Swapping side chains on a nanobody against a LysR family substrate-binding domain

The nanobody covers a proline-rich loop, a neighbouring strand and one face of a helix on its target, a LysR family substrate-binding domain-containing protein from Mesorhizobium.

Target: MSAALYEHLPHLLSRLRETYPDIHPKLIEVSTNEQIAALSRSEIDIGFVHPPLGTDERLDIHGYPAEDLIAVLPDDRHTHGVTLTDIARHGLIMFPAVQGPALHARIMDTFTRAGLEVRIVQEATRALTMLSLVAAGFGAALLPRSTQRLVFQGVRYAAIADVSLPAWPLAVIAKRRPRPAIVDSVWKLLEARSDVS

Starting nanobody: QVKLQESGGGLVQPGESLTLSCAVSVRGLSIEYLGWYRQAPGKQREMVASIDSDGYPYYLDSVKGRFTVSRDNTKNTVKLQMNSLKPEDTAIYYCNAQAFEGSTYKPYWGQGTQVTVSS

All structures here are predicted, and every verdict on binding is computed from them rather than measured. Numbering is sequential along each chain, not by an antibody scheme. Each trial makes swaps in the working design, the best nanobody so far.

1. Q: What do Y56F in CDR2 and F100W in CDR3 do together? A: They are predicted to impair binding greatly. Tyr56 hydrogen-bonds to the backbone of target Ala105 and Arg106, and Phe100 rests on target Pro51 and Ile61. The variant, with one hydroxyl gone and one ring enlarged, has no reliable pose, and neither swap can be blamed alone.

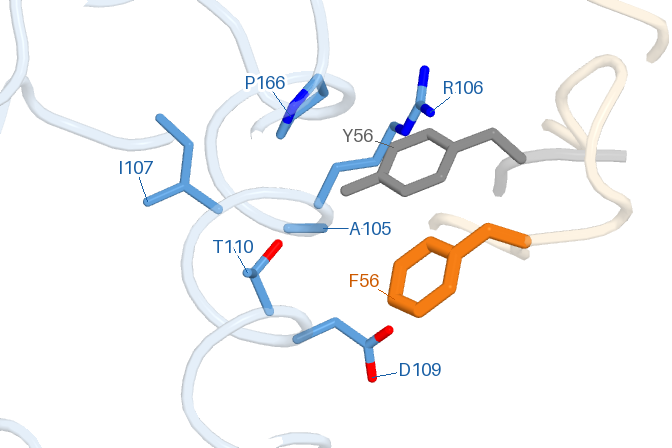
Y56F near target Ala105, Arg106 and Asp109, with the old side chain gray, the new one orange and target residues blue. Only one of the repeated predictions is pictured each time, with dashes for its possible hydrogen bonds; the text counts only contacts that most of the models share.

2. Q: How does Y105L in CDR3 fare? A: It gives a far poorer predicted binder. Tyr105 lies against target Leu53, Thr55, Leu59 and Ile61 and hydrogen-bonds to the Thr55 backbone. Leucine yields no dependable model, perhaps because it cannot cover the same surface.

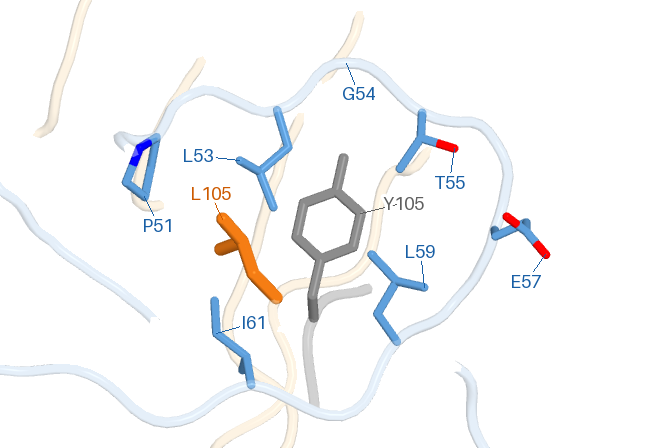
Y105L overlaid on the earlier pose, among target Leu53, Thr55, Leu59 and Ile61.

3. Q: What follows from Y56F and Y58F in CDR2 with Q98E and T104I in CDR3? A: This variant is predicted to bind better and becomes the working design. Phe56 gives up its hydrogen bonds but lies along target Ala105, Arg106 and Asp109. Phe58 extends from target Ala102 to Pro52 and Pro101, nonpolar neighbours that suit a plain ring. Glu98 keeps the hydrogen bond to the target's Leu53 backbone and adds one to that of Gly54. Ile104 loses threonine's bond to target Arg176 and only grazes Ile61.

The pose also shifts: binder Met47 reaches target Pro101, Phe100 moves to target Gly63, and Tyr105 gains target Pro51. No single swap can take the credit.

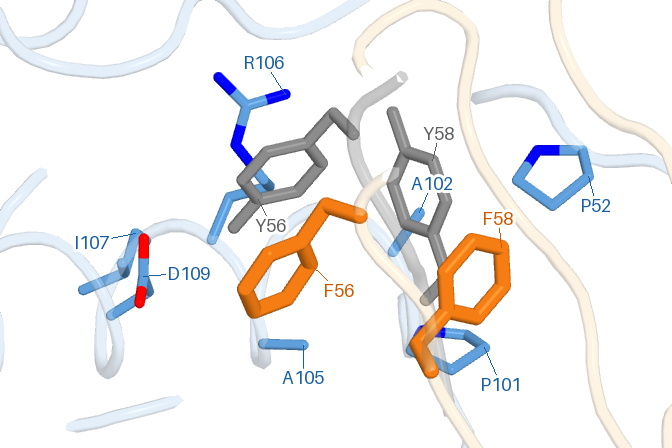
Y56F and Y58F beside target Pro52, Pro101, Ala102, Ala105 and Arg106.

4. Q: What is the effect of Y33F in CDR1? A: It is predicted to be harmful, so Tyr33 stays. The ring still covers target Pro51 and Pro52 and adds Pro169, while binder Met47 leaves target Pro101. These contacts do not show why the hydroxyl matters.

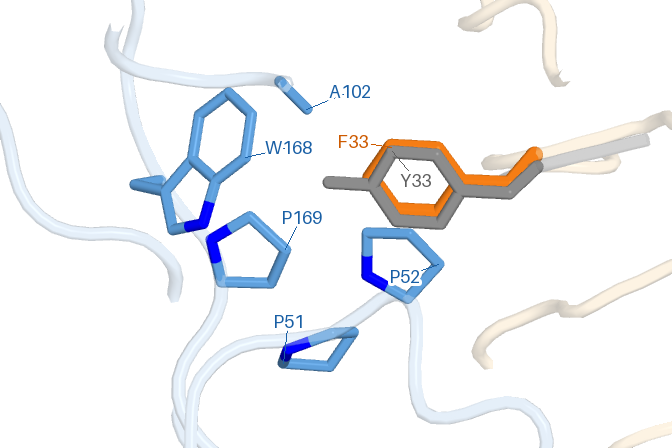
Y33F beside target Pro51, Pro52 and Pro169.

5. Q: How do Y33V, F56H, I104F and Y105I fare together? A: The variant is predicted to bind far more weakly, and no trustworthy pose emerges. Tyr33 and Tyr105 both cover target Pro51, and short branched side chains may leave it bare, though the other swaps could contribute.

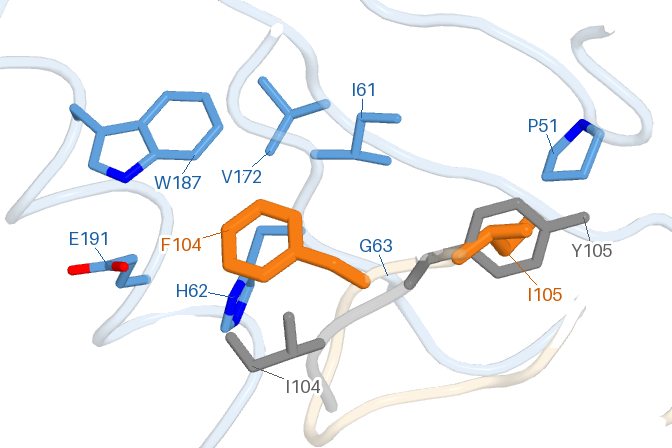
Y105I and I104F overlaid on the earlier pose, near target Pro51, Ile61 and His62.

6. Q: What about Y33W with F56H? A: The pair is predicted to bind worse. Trp33 keeps the target prolines and adds Pro169, while the smaller, more polar His56 trades target Ala105 for Arg113. Binder Asp54 loses its salt bridge to target Arg106, forming a backbone hydrogen bond with Arg113 instead, and Phe58 leaves target Pro52. Either swap may be unsettling CDR2.

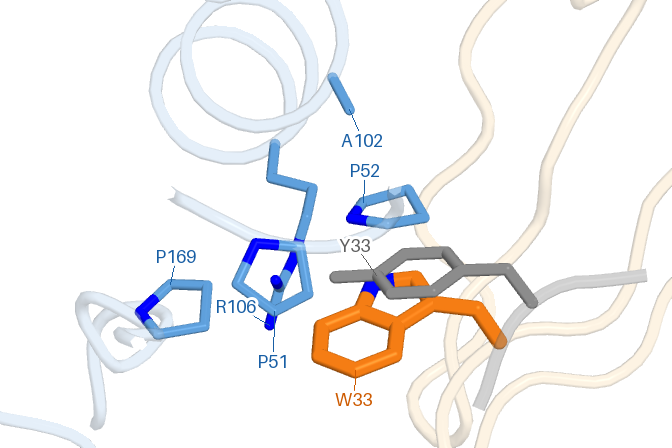
Y33W near target Pro51, Pro52 and Pro169.

7. Q: What happens with F100L and Y105R? A: They are predicted to be very harmful. Phe100 lies over target Gly63, and Tyr105 on target Pro51, Leu53 and Ile61. With both CDR3 rings replaced, the nanobody cannot be placed reliably.

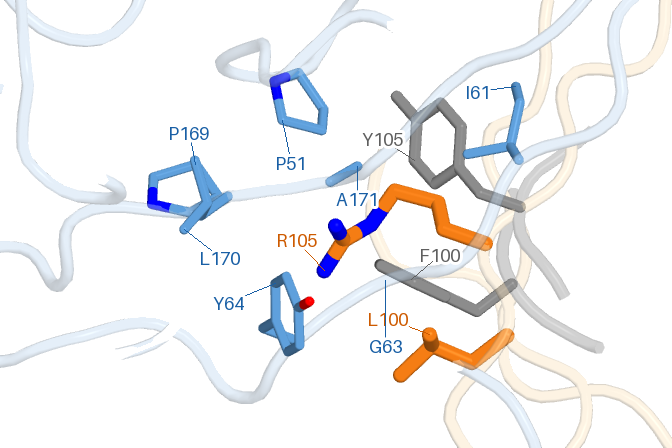
Y105R and F100L near target Pro51, Ile61 and Gly63.

8. Q: And Y105R alone? A: It is a far poorer predicted binder too, again with an uncertain pose. This swap could therefore account for the previous result, probably because a flexible, charged side chain suits that nonpolar patch badly.

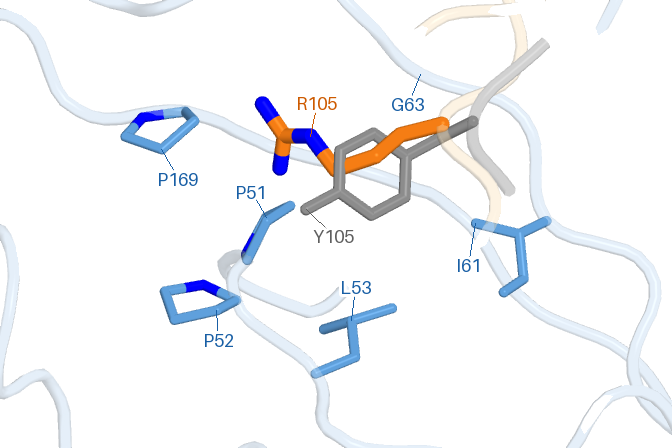
Y105R overlaid on the earlier pose, beside target Pro51, Leu53 and Ile61.

9. Q: What comes of F56I, F58L, S103K and Y105W? A: The set is predicted to impair binding severely, and it leaves no credible pose. It removes the CDR2 rings from the target helix, enlarges Tyr105 and changes Ser103, whose backbone pairs with target Gly63. The effects cannot be separated.

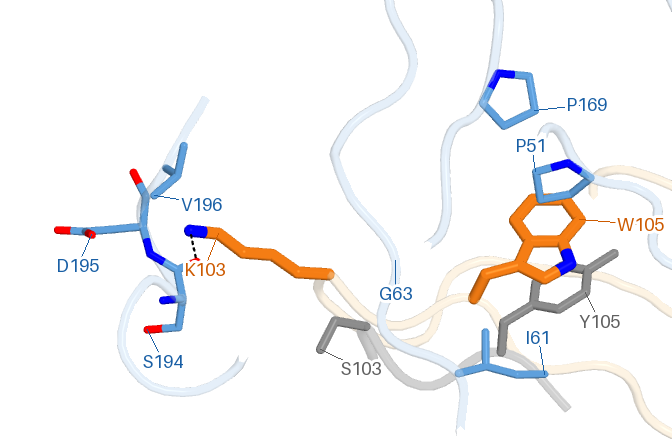
Y105W and S103K near target Pro51, Ile61, Gly63 and Asp195.

10. Q: How does Y105L fare in the present working design? A: It is predicted to bind much worse, with no dependable pose. Tyr105 now covers target Pro51, Leu53 and Ile61, and being nonpolar is apparently not enough to replace it.

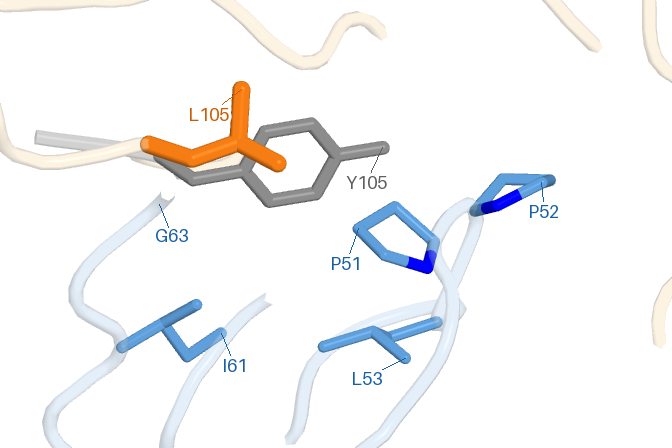
Y105L beside target Pro51, Leu53 and Ile61.

11. Q: What if F56Y and E98Q restore two starting residues? A: The nanobody is predicted to bind far more weakly. It adopts a different pose, in which Tyr56 has no lasting contact and Gln98 hydrogen-bonds to target Thr112 instead of the Leu53–Gly54 backbone. Phe56, Glu98 or both seem to hold the working design in place.

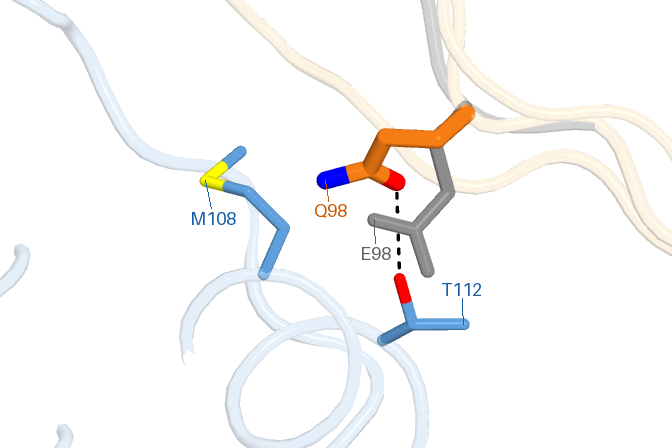
E98Q near target Met108 and Thr112, with the old binder overlaid on the new pose.

12. Q: What do D54E in CDR2 and I104T do? A: They are predicted to be harmless but bring no clear gain, and are not kept. The longer Glu54 preserves the salt bridge to target Arg106, and Thr104, like isoleucine, only brushes target Ile61.

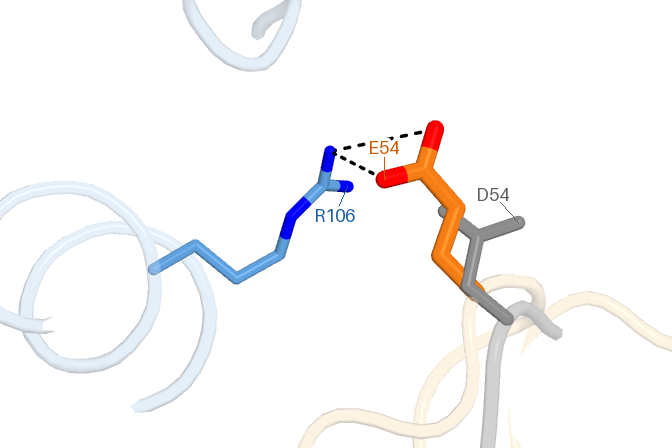
D54E beside target Arg106.

13. Q: What does E101R in CDR3 do? A: It is predicted to improve binding and joins the working design. Neither Glu101 nor Arg101 touches the target consistently, so contacts do not explain the result. The charge reversal might act at longer range or through the loop's shape.

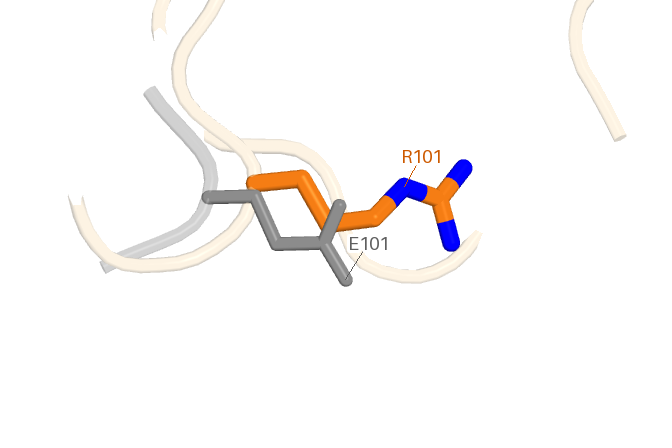
E101R, with no target residue close enough to draw.

14. Q: With Arg101 present, how does Y33F fare? A: It again makes a poorer predicted binder. Phe33 stays on target Pro51 and Pro52, but binder Phe58 loses target Pro101, Trp109 leaves target Asp56, and Tyr105 loses its backbone hydrogen bond with target Ile61. The hydroxyl may help seat the nanobody indirectly.

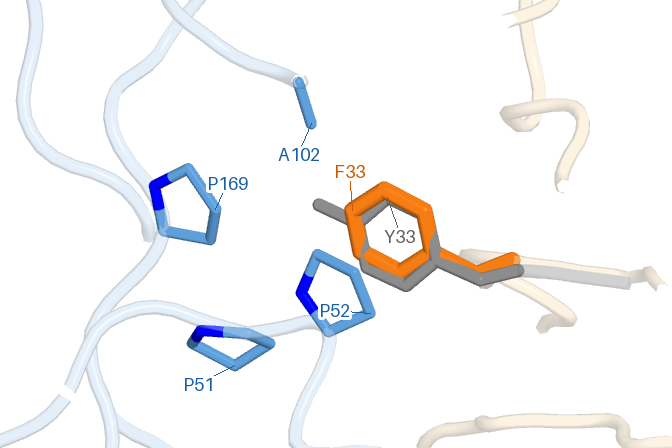
Y33F near target Pro51, Pro52 and Ala102.

15. Q: What results from F58I with E98W? A: The pair is predicted to bind much worse, and its placement is uncertain. Isoleucine removes the ring on target Pro52, Pro101 and Ala102, while bulky tryptophan cannot accept hydrogen bonds from the target's Leu53–Gly54 backbone as glutamate can. Either could be responsible.

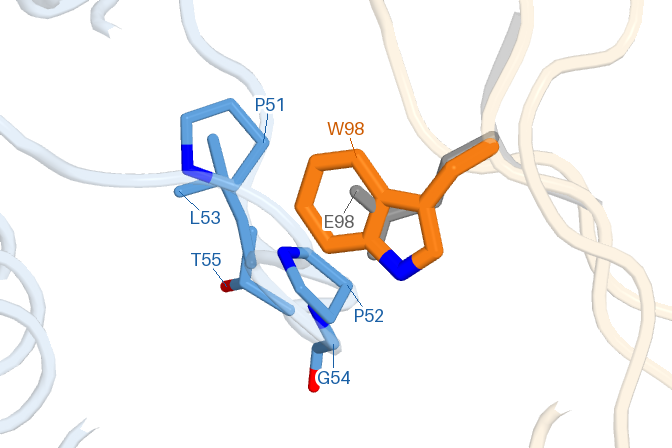
E98W overlaid on the earlier pose, beside target Pro52, Leu53 and Gly54.

16. Q: What does Y105L do alongside Arg101? A: It is still predicted to be very harmful. This time the pose holds: Leu105 keeps target Pro51 and Ile61 and the backbone bond to Ile61, but loses Leu53. Binder Tyr37 gains a hydrogen bond to the target's Gly54 backbone, which does not compensate. Tyrosine's shape seems to span this patch better.

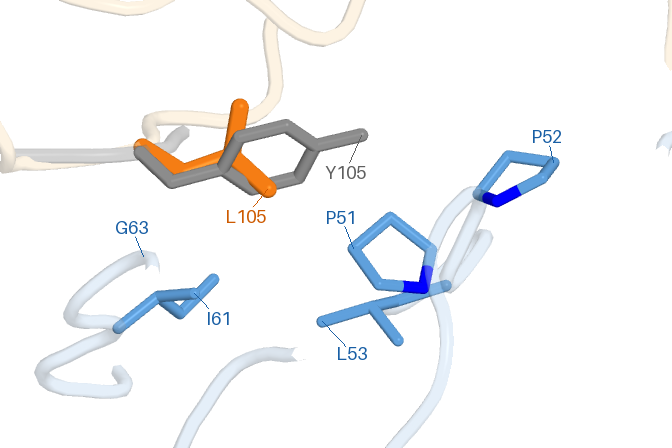
Y105L near target Pro51, Leu53 and Ile61.

17. Q: How do F100W and P107V in CDR3 fare? A: The variant is predicted to bind more tightly, and both swaps are kept. Trp100 lies on target Gly63 as phenylalanine did, and glycine's missing side chain may leave room for the broader ring. Pro107 rested on target Ile61, whereas Val107 only skims Leu53, Thr55 and Ile61. The contacts do not show which swap helps.

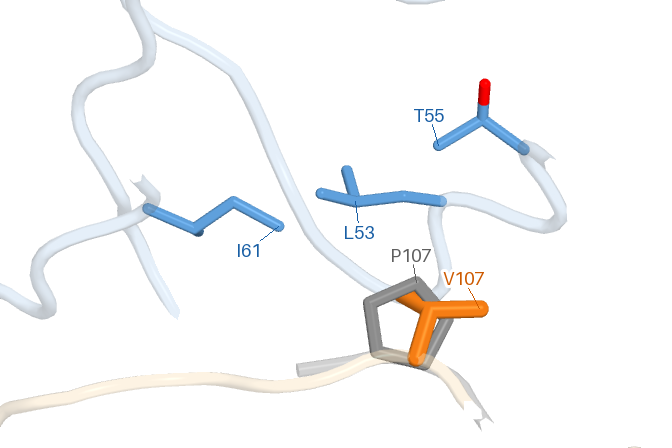
P107V near target Leu53, Thr55 and Ile61.

The best design overall carries Y56F, Y58F, Q98E, F100W, E101R, T104I and P107V. It is predicted to bind far better than the start, and its interface is modelled with confidence.

Final nanobody: QVKLQESGGGLVQPGESLTLSCAVSVRGLSIEYLGWYRQAPGKQREMVASIDSDGFPFYLDSVKGRFTVSRDNTKNTVKLQMNSLKPEDTAIYYCNAEAWRGSIYKVYWGQGTQVTVSS

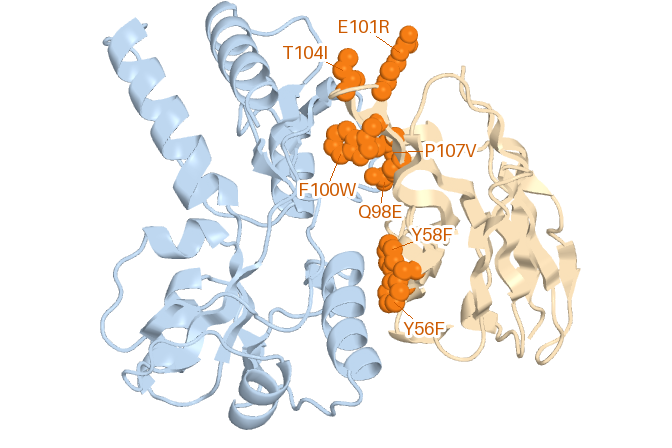
The whole final complex, with the target pale blue, the binder pale orange and side chains that differ from the start as orange spheres.

Against this target, the predictions favor aromatic rings on the nonpolar patches. Binder Tyr105 spans target Pro51, Leu53 and Ile61, and Tyr33 covers target Pro51 and Pro52. Phe56 and Phe58 lie along the target helix, and Trp100 sits over target Gly63, although these three were only tested alongside other swaps.

The favored polar contacts are binder Glu98 against the target's Leu53–Gly54 backbone, acids at binder positions 52 and 54 against target Arg106, and binder Arg45 against target Asp56. CDR3 also pairs its backbone with the target strand at Ile61 and Gly63. Binder position 104 appears to accept isoleucine or threonine, and arginine is preferred to glutamate at 101 despite making no lasting contact.

The predictions argue against replacing Tyr105, especially with leucine or arginine, against removing the hydroxyl of Tyr33, and against reverting Phe56 and Glu98 together.